The target is a DUF4494 domain-containing protein, or possibly one domain of it. The site lies along a helix, the loop that follows it and a β-strand, and it carries several acidic side chains.

Target sequence: MDEKFFVAKLTFSLPDENTGKMKKVREEKLVKGYSVTDVEAKVTEKYQNFTQDWRITAVSESKIDEVFQ

Starting binder, a 125-residue nanobody (VHH): QVQLQESGGGLVQPGGSLRLSCAASGLTFSTYNMGWFRQAPGKEREFVAMIRAIKDTTDYADSVKGRFTISRDNGKNTVYLQMDSLKPEDTAVYYCAARPFYIGGSLTPSRFDSWGQGTQVTVSS

Numbering runs sequentially along each chain and follows no antibody scheme. All structures and effects on binding are computed estimates, not measurements.

Initially, the binder's CDR2 lies against the target helix, while CDR3 forms backbone hydrogen bonds with the strand at target W54 and I56. Each trial changes binder residues in the best design so far, called the reference, which is replaced only when a variant improves on it.

Trial 1 makes G104->I in CDR3, where the glycine forms a backbone hydrogen bond with target W54. The variant is predicted to fall far short of the reference. It has no reliable pose, probably because a branched side chain cannot fit where the backbones approach so closely.

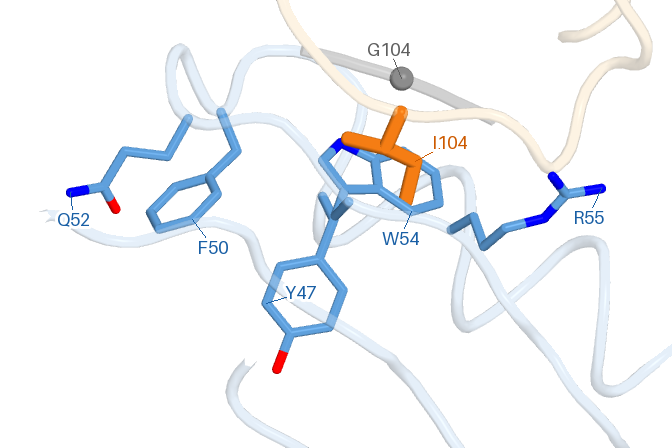
G104->I laid onto the reference pose near target F50, W54 and R55, with the old side chain gray, the new one orange and target residues blue. Each close-up shows one of several predicted models, with close polar atoms joined by dashes; the text counts only contacts that most of the models share.

Trial 2 combines F101->Y + G105->K in CDR3. F101 rests against target E40, and G105 grazes the target from F50 to W54. With both changes, predicted binding is greatly weakened. The complex cannot be modelled with confidence, and this trial alone cannot separate the two effects.

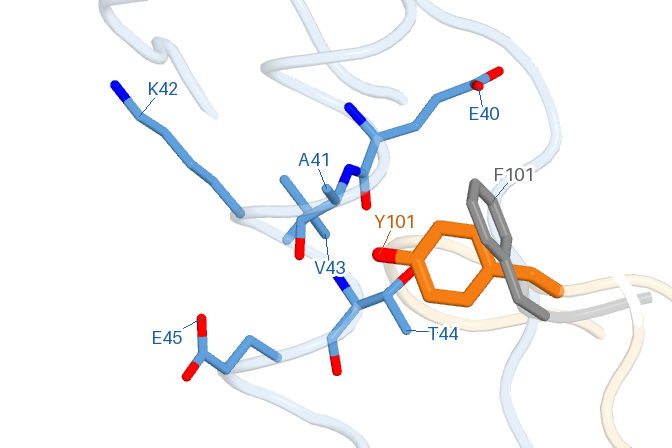
F101->Y laid onto the reference pose near target E40, A41 and T44.

Trial 3 makes G104->D, again at the glycine bonded to the backbone of target W54. Binding is expected to be severely impaired. No dependable pose emerges, and the failure of both an acidic and a hydrophobic replacement suggests a lack of room.

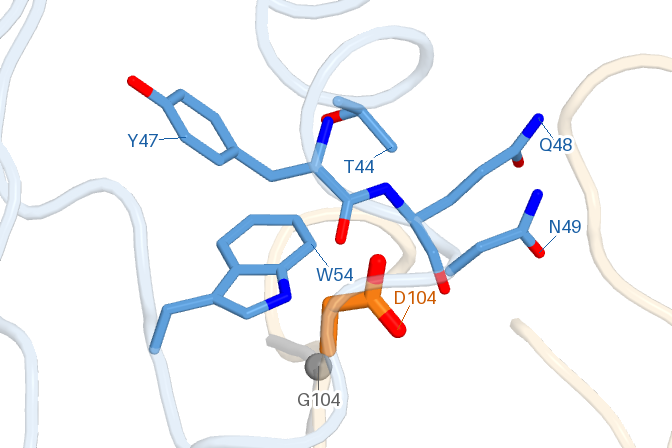
G104->D laid onto the reference pose near target Y47, Q48 and W54.

Trial 4 makes Y102->D in CDR3, where the tyrosine lies against target I56 and hydrogen-bonds to it backbone to backbone. The variant shows far poorer predicted binding. Its placement is uncertain. Aspartate is probably too short to cover I56, and it brings negative charge to an acidic site.

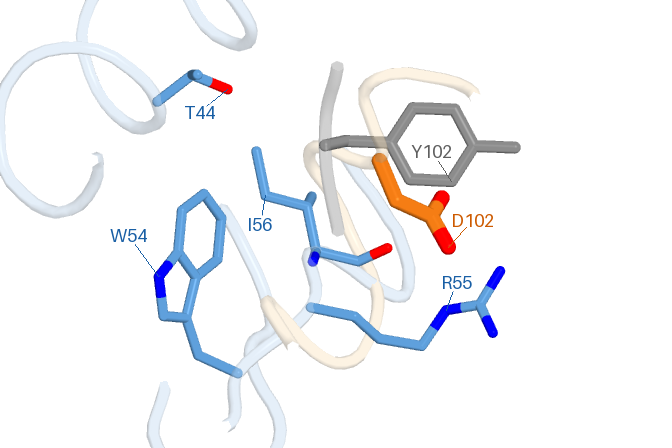
Y102->D laid onto the reference pose near target W54, R55 and I56.

Trial 5 combines Y102->W + S106->H in CDR3. Y102 contacts target I56, and S106 hydrogen-bonds to target D53 through both backbone and side chain. The binder shows a gain in predicted affinity and becomes the reference. W102 retains the I56 contacts, while H106 keeps the hydrogen bonds and also packs against D53. The larger rings may bury more surface, although neither change can be credited alone.

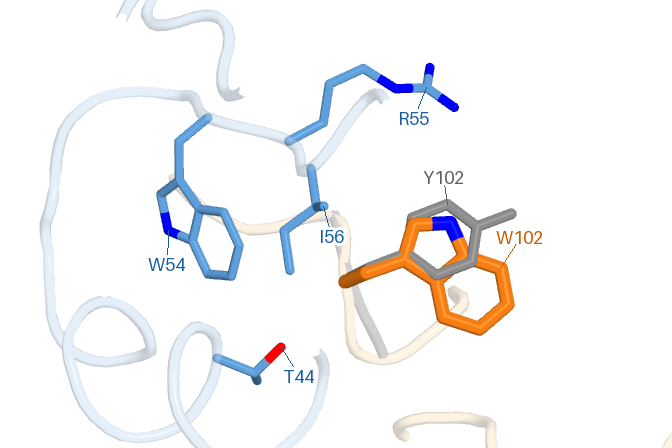
Y102->W near target T44, W54 and I56.

Trial 6 makes F101->Y by itself, at a ring that now lies across target E40, A41 and T44. The variant is predicted to outperform the reference and is carried forward. Y101 keeps those contacts, binder I54 gains packing with target E45, and W102 reaches target E40, suggesting a closer fit along the helix. This points to G105->K as the likelier problem in trial 2, though the background differs.

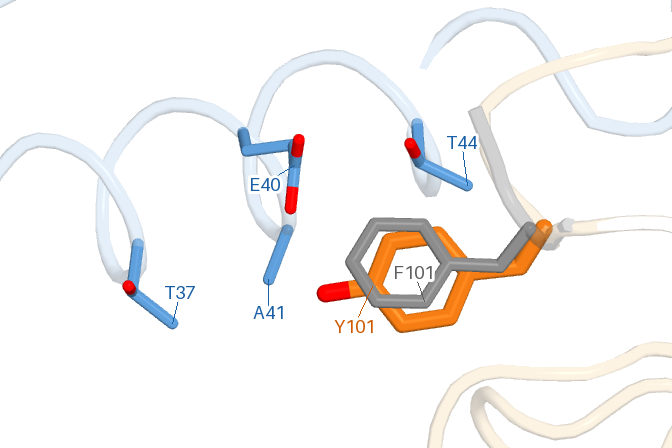
F101->Y near target E40, A41 and T44.

Trial 7 makes K55->G in CDR2, where the lysine lies against target E45 and forms a salt bridge with it. Modelled binding is sharply weakened. No reliable pose remains, which suggests that this reference depends on the charge pair.

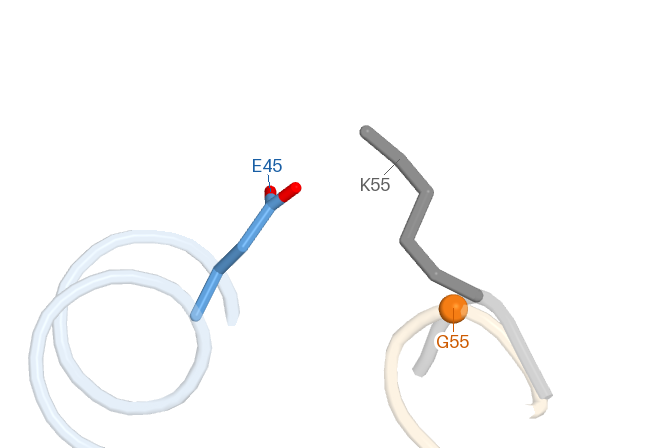
K55->G laid onto the reference pose near target E45.

Trial 8 combines G105->D + H106->F. G105 only brushes the target loop and the start of the strand, while H106 packs and hydrogen-bonds at target D53. Predicted binding is heavily impaired, with no trustworthy pose. Aspartate may crowd the loop or repel D53, and phenylalanine cannot form a side-chain hydrogen bond, so either could be responsible.

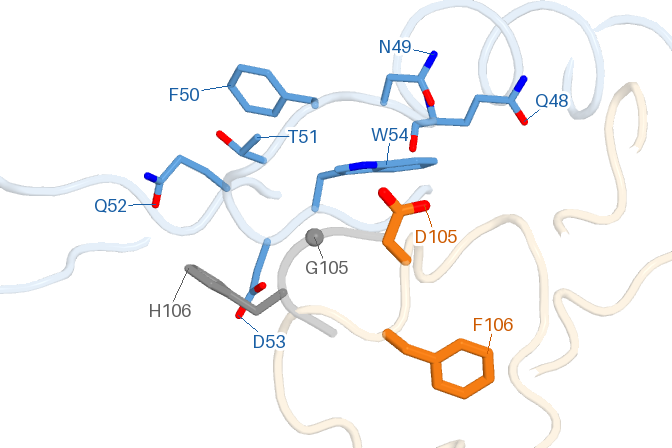
G105->D + H106->F laid onto the reference pose near target T51, Q52 and D53.

Trial 9 combines T31->R + K55->G. T31, in CDR1, has no persistent target contact, and K55 pairs with target E45. The variant shows better predicted binding and becomes the reference. R31 forms a salt bridge with target E40, while G55 makes no lasting contact. Since K55->G alone was strongly unfavorable, the arginine appears to more than compensate, anchoring the binder at another glutamate on the same helix.

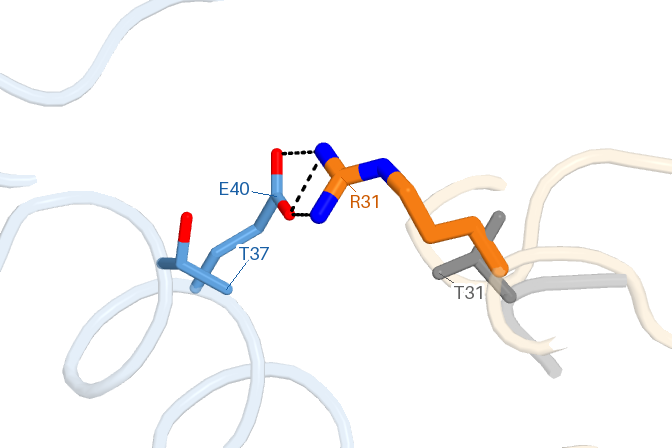
T31->R near target T37 and E40.

Trial 10 combines G104->N + G105->A, replacing the glycine bonded to target W54 and its neighbor, which skims the target loop. The binder shows a large loss of predicted affinity. Its pose is unresolved. Even modest side chains may obstruct this stretch or restrict its backbone angles, though the change at 104 could account for the result alone.

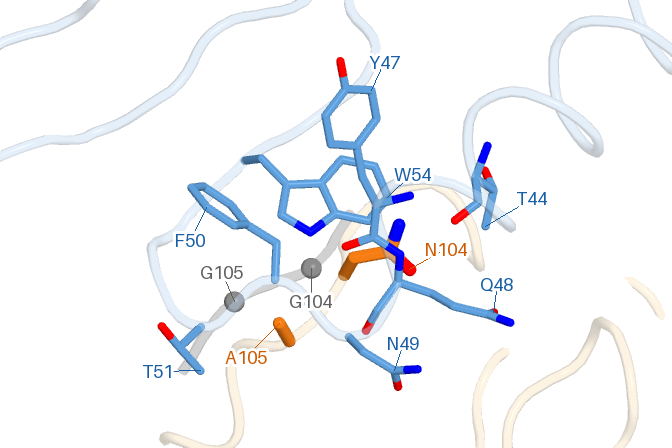
G104->N + G105->A laid onto the reference pose near target Q48, F50 and W54.

Trial 11 makes R111->S in CDR3. The arginine packs and forms a salt bridge with target D53 and hydrogen-bonds to the backbone of target W54, although it sits near the like charge of target R55. The variant is predicted to underperform the reference by a wide margin and has no dependable pose. Serine lacks both reach and charge, and the lost attractions seem to outweigh any relief from repulsion.

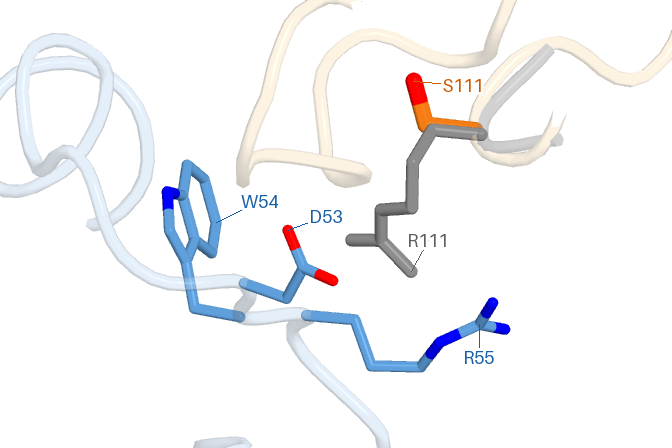
R111->S laid onto the reference pose near target D53, W54 and R55.

Trial 12 restores two starting residues with W102->Y + H106->S. W102 touches target E40 and I56, and H106 engages target D53. Computed binding is greatly weakened, and the binder cannot be placed reliably. At least one of the larger residues evidently matters here. The contacts do not explain so steep a fall, since the starting design has a pose with both smaller ones.

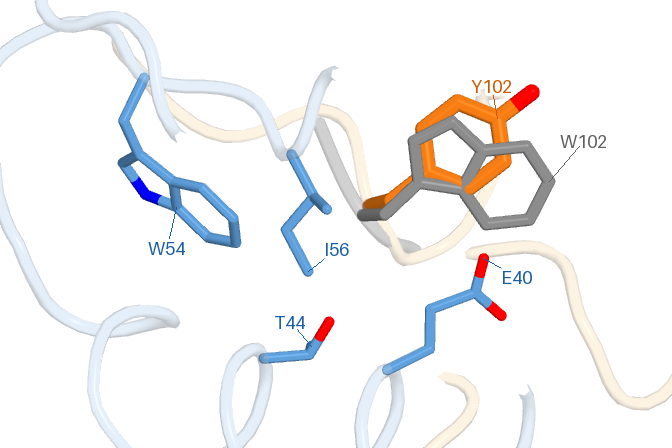
W102->Y + H106->S laid onto the reference pose near target E40, W54 and I56.

Trial 13 combines G104->I + H106->R, at the positions that hydrogen-bond to target W54 and D53, respectively. Binding is expected to be severely impaired. No credible pose results. G104->I was already very unfavorable alone, so little can be concluded about arginine at 106.

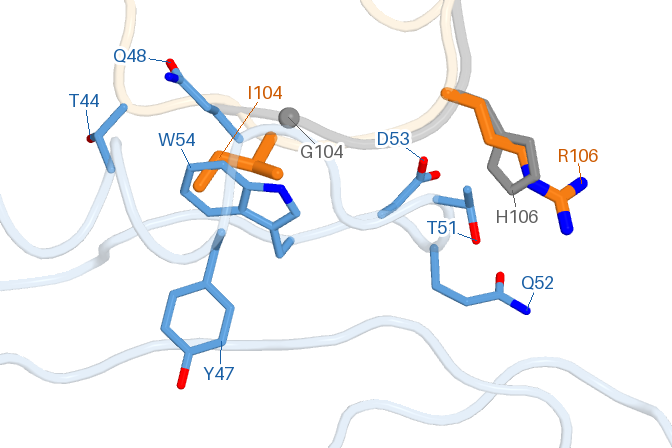
G104->I + H106->R laid onto the reference pose near target Q52, D53 and W54.

Trial 14 makes L107->Y at a CDR3 position with no persistent target contact. The variant shows essentially unchanged predicted binding and is not kept. The tyrosine also fails to engage the target, consistent with a position outside the interface.

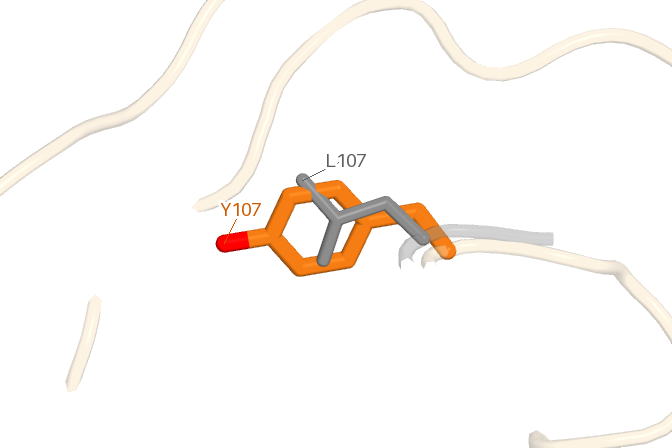
L107->Y, with no target residue close enough to be drawn.

Trial 15 makes W102->R, where the tryptophan lies against target E40 and I56 and bonds to the I56 backbone. The binder shows no appreciable change in predicted affinity, and W102 stays. Arginine preserves these contacts, although a hydrogen bond that Y101 makes to target E40 in the reference is lost. A long side chain can apparently stand in for the ring, and positive charge may suit the nearby glutamate.

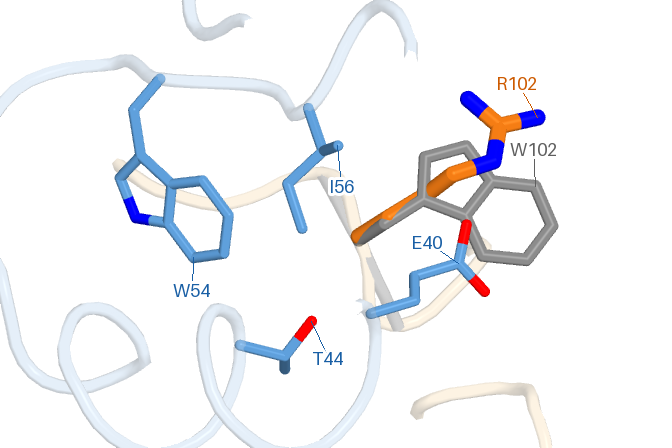
W102->R near target E40, W54 and I56.

Trial 16 makes R52->D in CDR2, where the arginine rests on target Q48 and hydrogen-bonds to its backbone. The variant is predicted to trail the reference badly and has no reliable pose. Aspartate cannot donate that bond, and negative charge is probably unwelcome near the carbonyl-rich end of the helix.

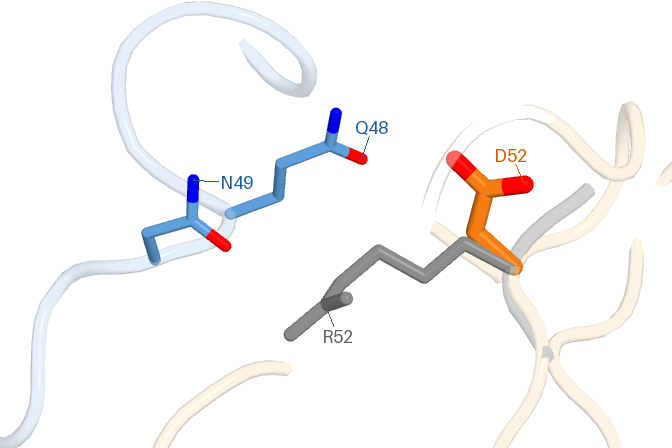
R52->D laid onto the reference pose near target Q48 and N49.

Trial 17 combines R31->S + Y101->V. R31 pairs with target E40, while Y101 hydrogen-bonds to E40 and covers it along with target A41 and T44. Predicted binding is weakened. S31 has no lasting contact and V101 reaches only T44, so the loss plausibly reflects both positions releasing E40.

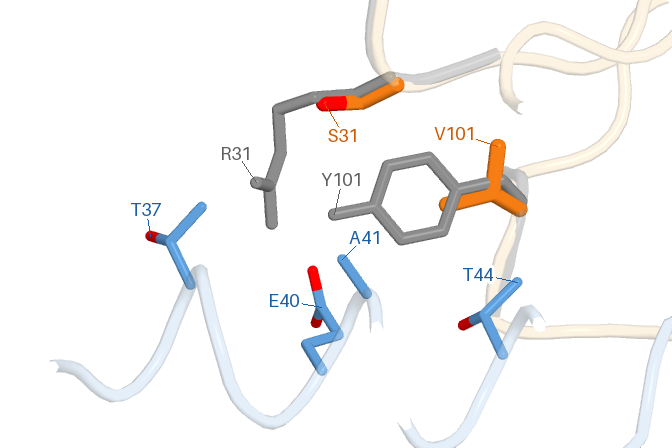
R31->S + Y101->V near target E40, A41 and T44.

Trial 18 combines R31->Y + Y101->T, replacing the same salt bridge to target E40 and the same ring on the helix. Modelled binding is impaired. Y31 does not engage the target consistently, and T101 only grazes target T44 and W54. A ring at 31 apparently cannot make up for the missing charge and the shorter side chain at 101.

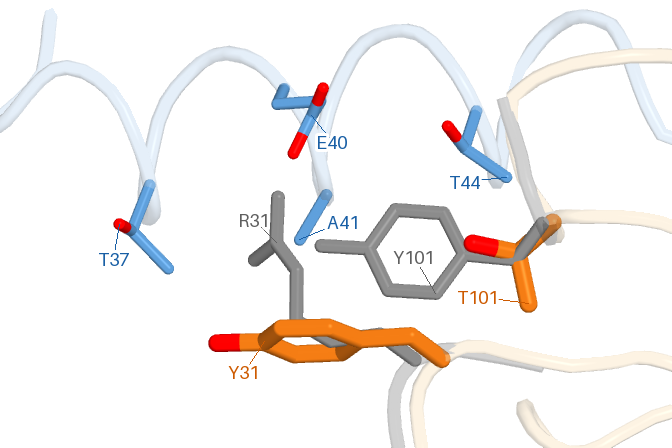
R31->Y + Y101->T near target E40, A41 and T44.

Trial 19 makes R31->N, at the arginine paired with target E40. The variant shows far poorer predicted binding. N31 makes no stable contact, and W102 also loses its packing with E40. This isolated change supports the importance of the salt bridge, though the contacts do not explain why it costs more than the preceding double changes.

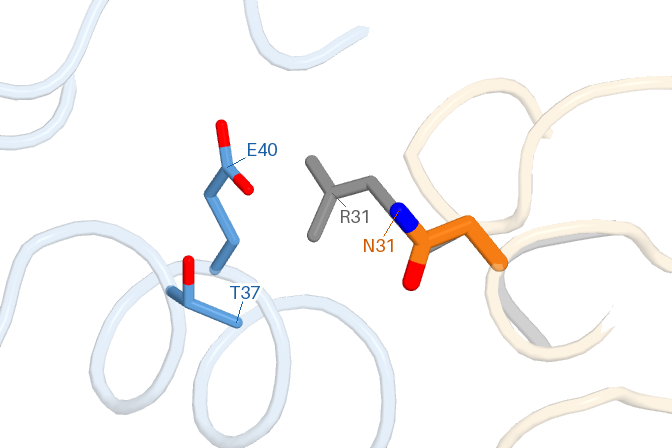
R31->N near target T37 and E40.

The best design is the one from trial 9, carrying T31->R + K55->G + F101->Y + Y102->W + S106->H. It has a confidently modelled interface and is predicted to bind far better than the starting nanobody.

Final sequence: QVQLQESGGGLVQPGGSLRLSCAASGLTFSRYNMGWFRQAPGKEREFVAMIRAIGDTTDYADSVKGRFTISRDNGKNTVYLQMDSLKPEDTAVYYCAARPYWIGGHLTPSRFDSWGQGTQVTVSS

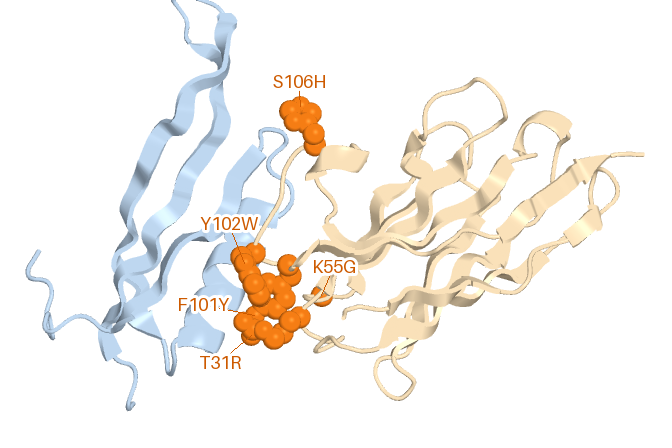
The whole final complex, with the target pale blue, the binder pale orange and side chains that differ from the start as orange spheres.

For this target, the predictions favor a binder that holds the helix and strand together. On the helix, they favor arginine at binder position 31 to pair with target E40, tyrosine at 101 to cover target E40, A41 and T44, and arginine at 52 to bond with the backbone of target Q48. Binder I54 also packs on the helix but was never varied. The salt bridge to target E45 appears dispensable only when the one to E40 is present.

On the strand, they favor backbone hydrogen bonds from binder positions 102 and 104 to target I56 and W54, with a large side chain such as tryptophan or arginine at 102 and glycine at 104. Target D53 is best served by arginine at 111 and probably histidine at 106, which was never tested alone. Glycine is also the safer choice at 105, although it was only replaced in combinations, while 107 accepts tyrosine without benefit. The predictions argue against side chains at 104, aspartate at 52 or 102, and neutral replacements for the arginines that meet target E40 and D53.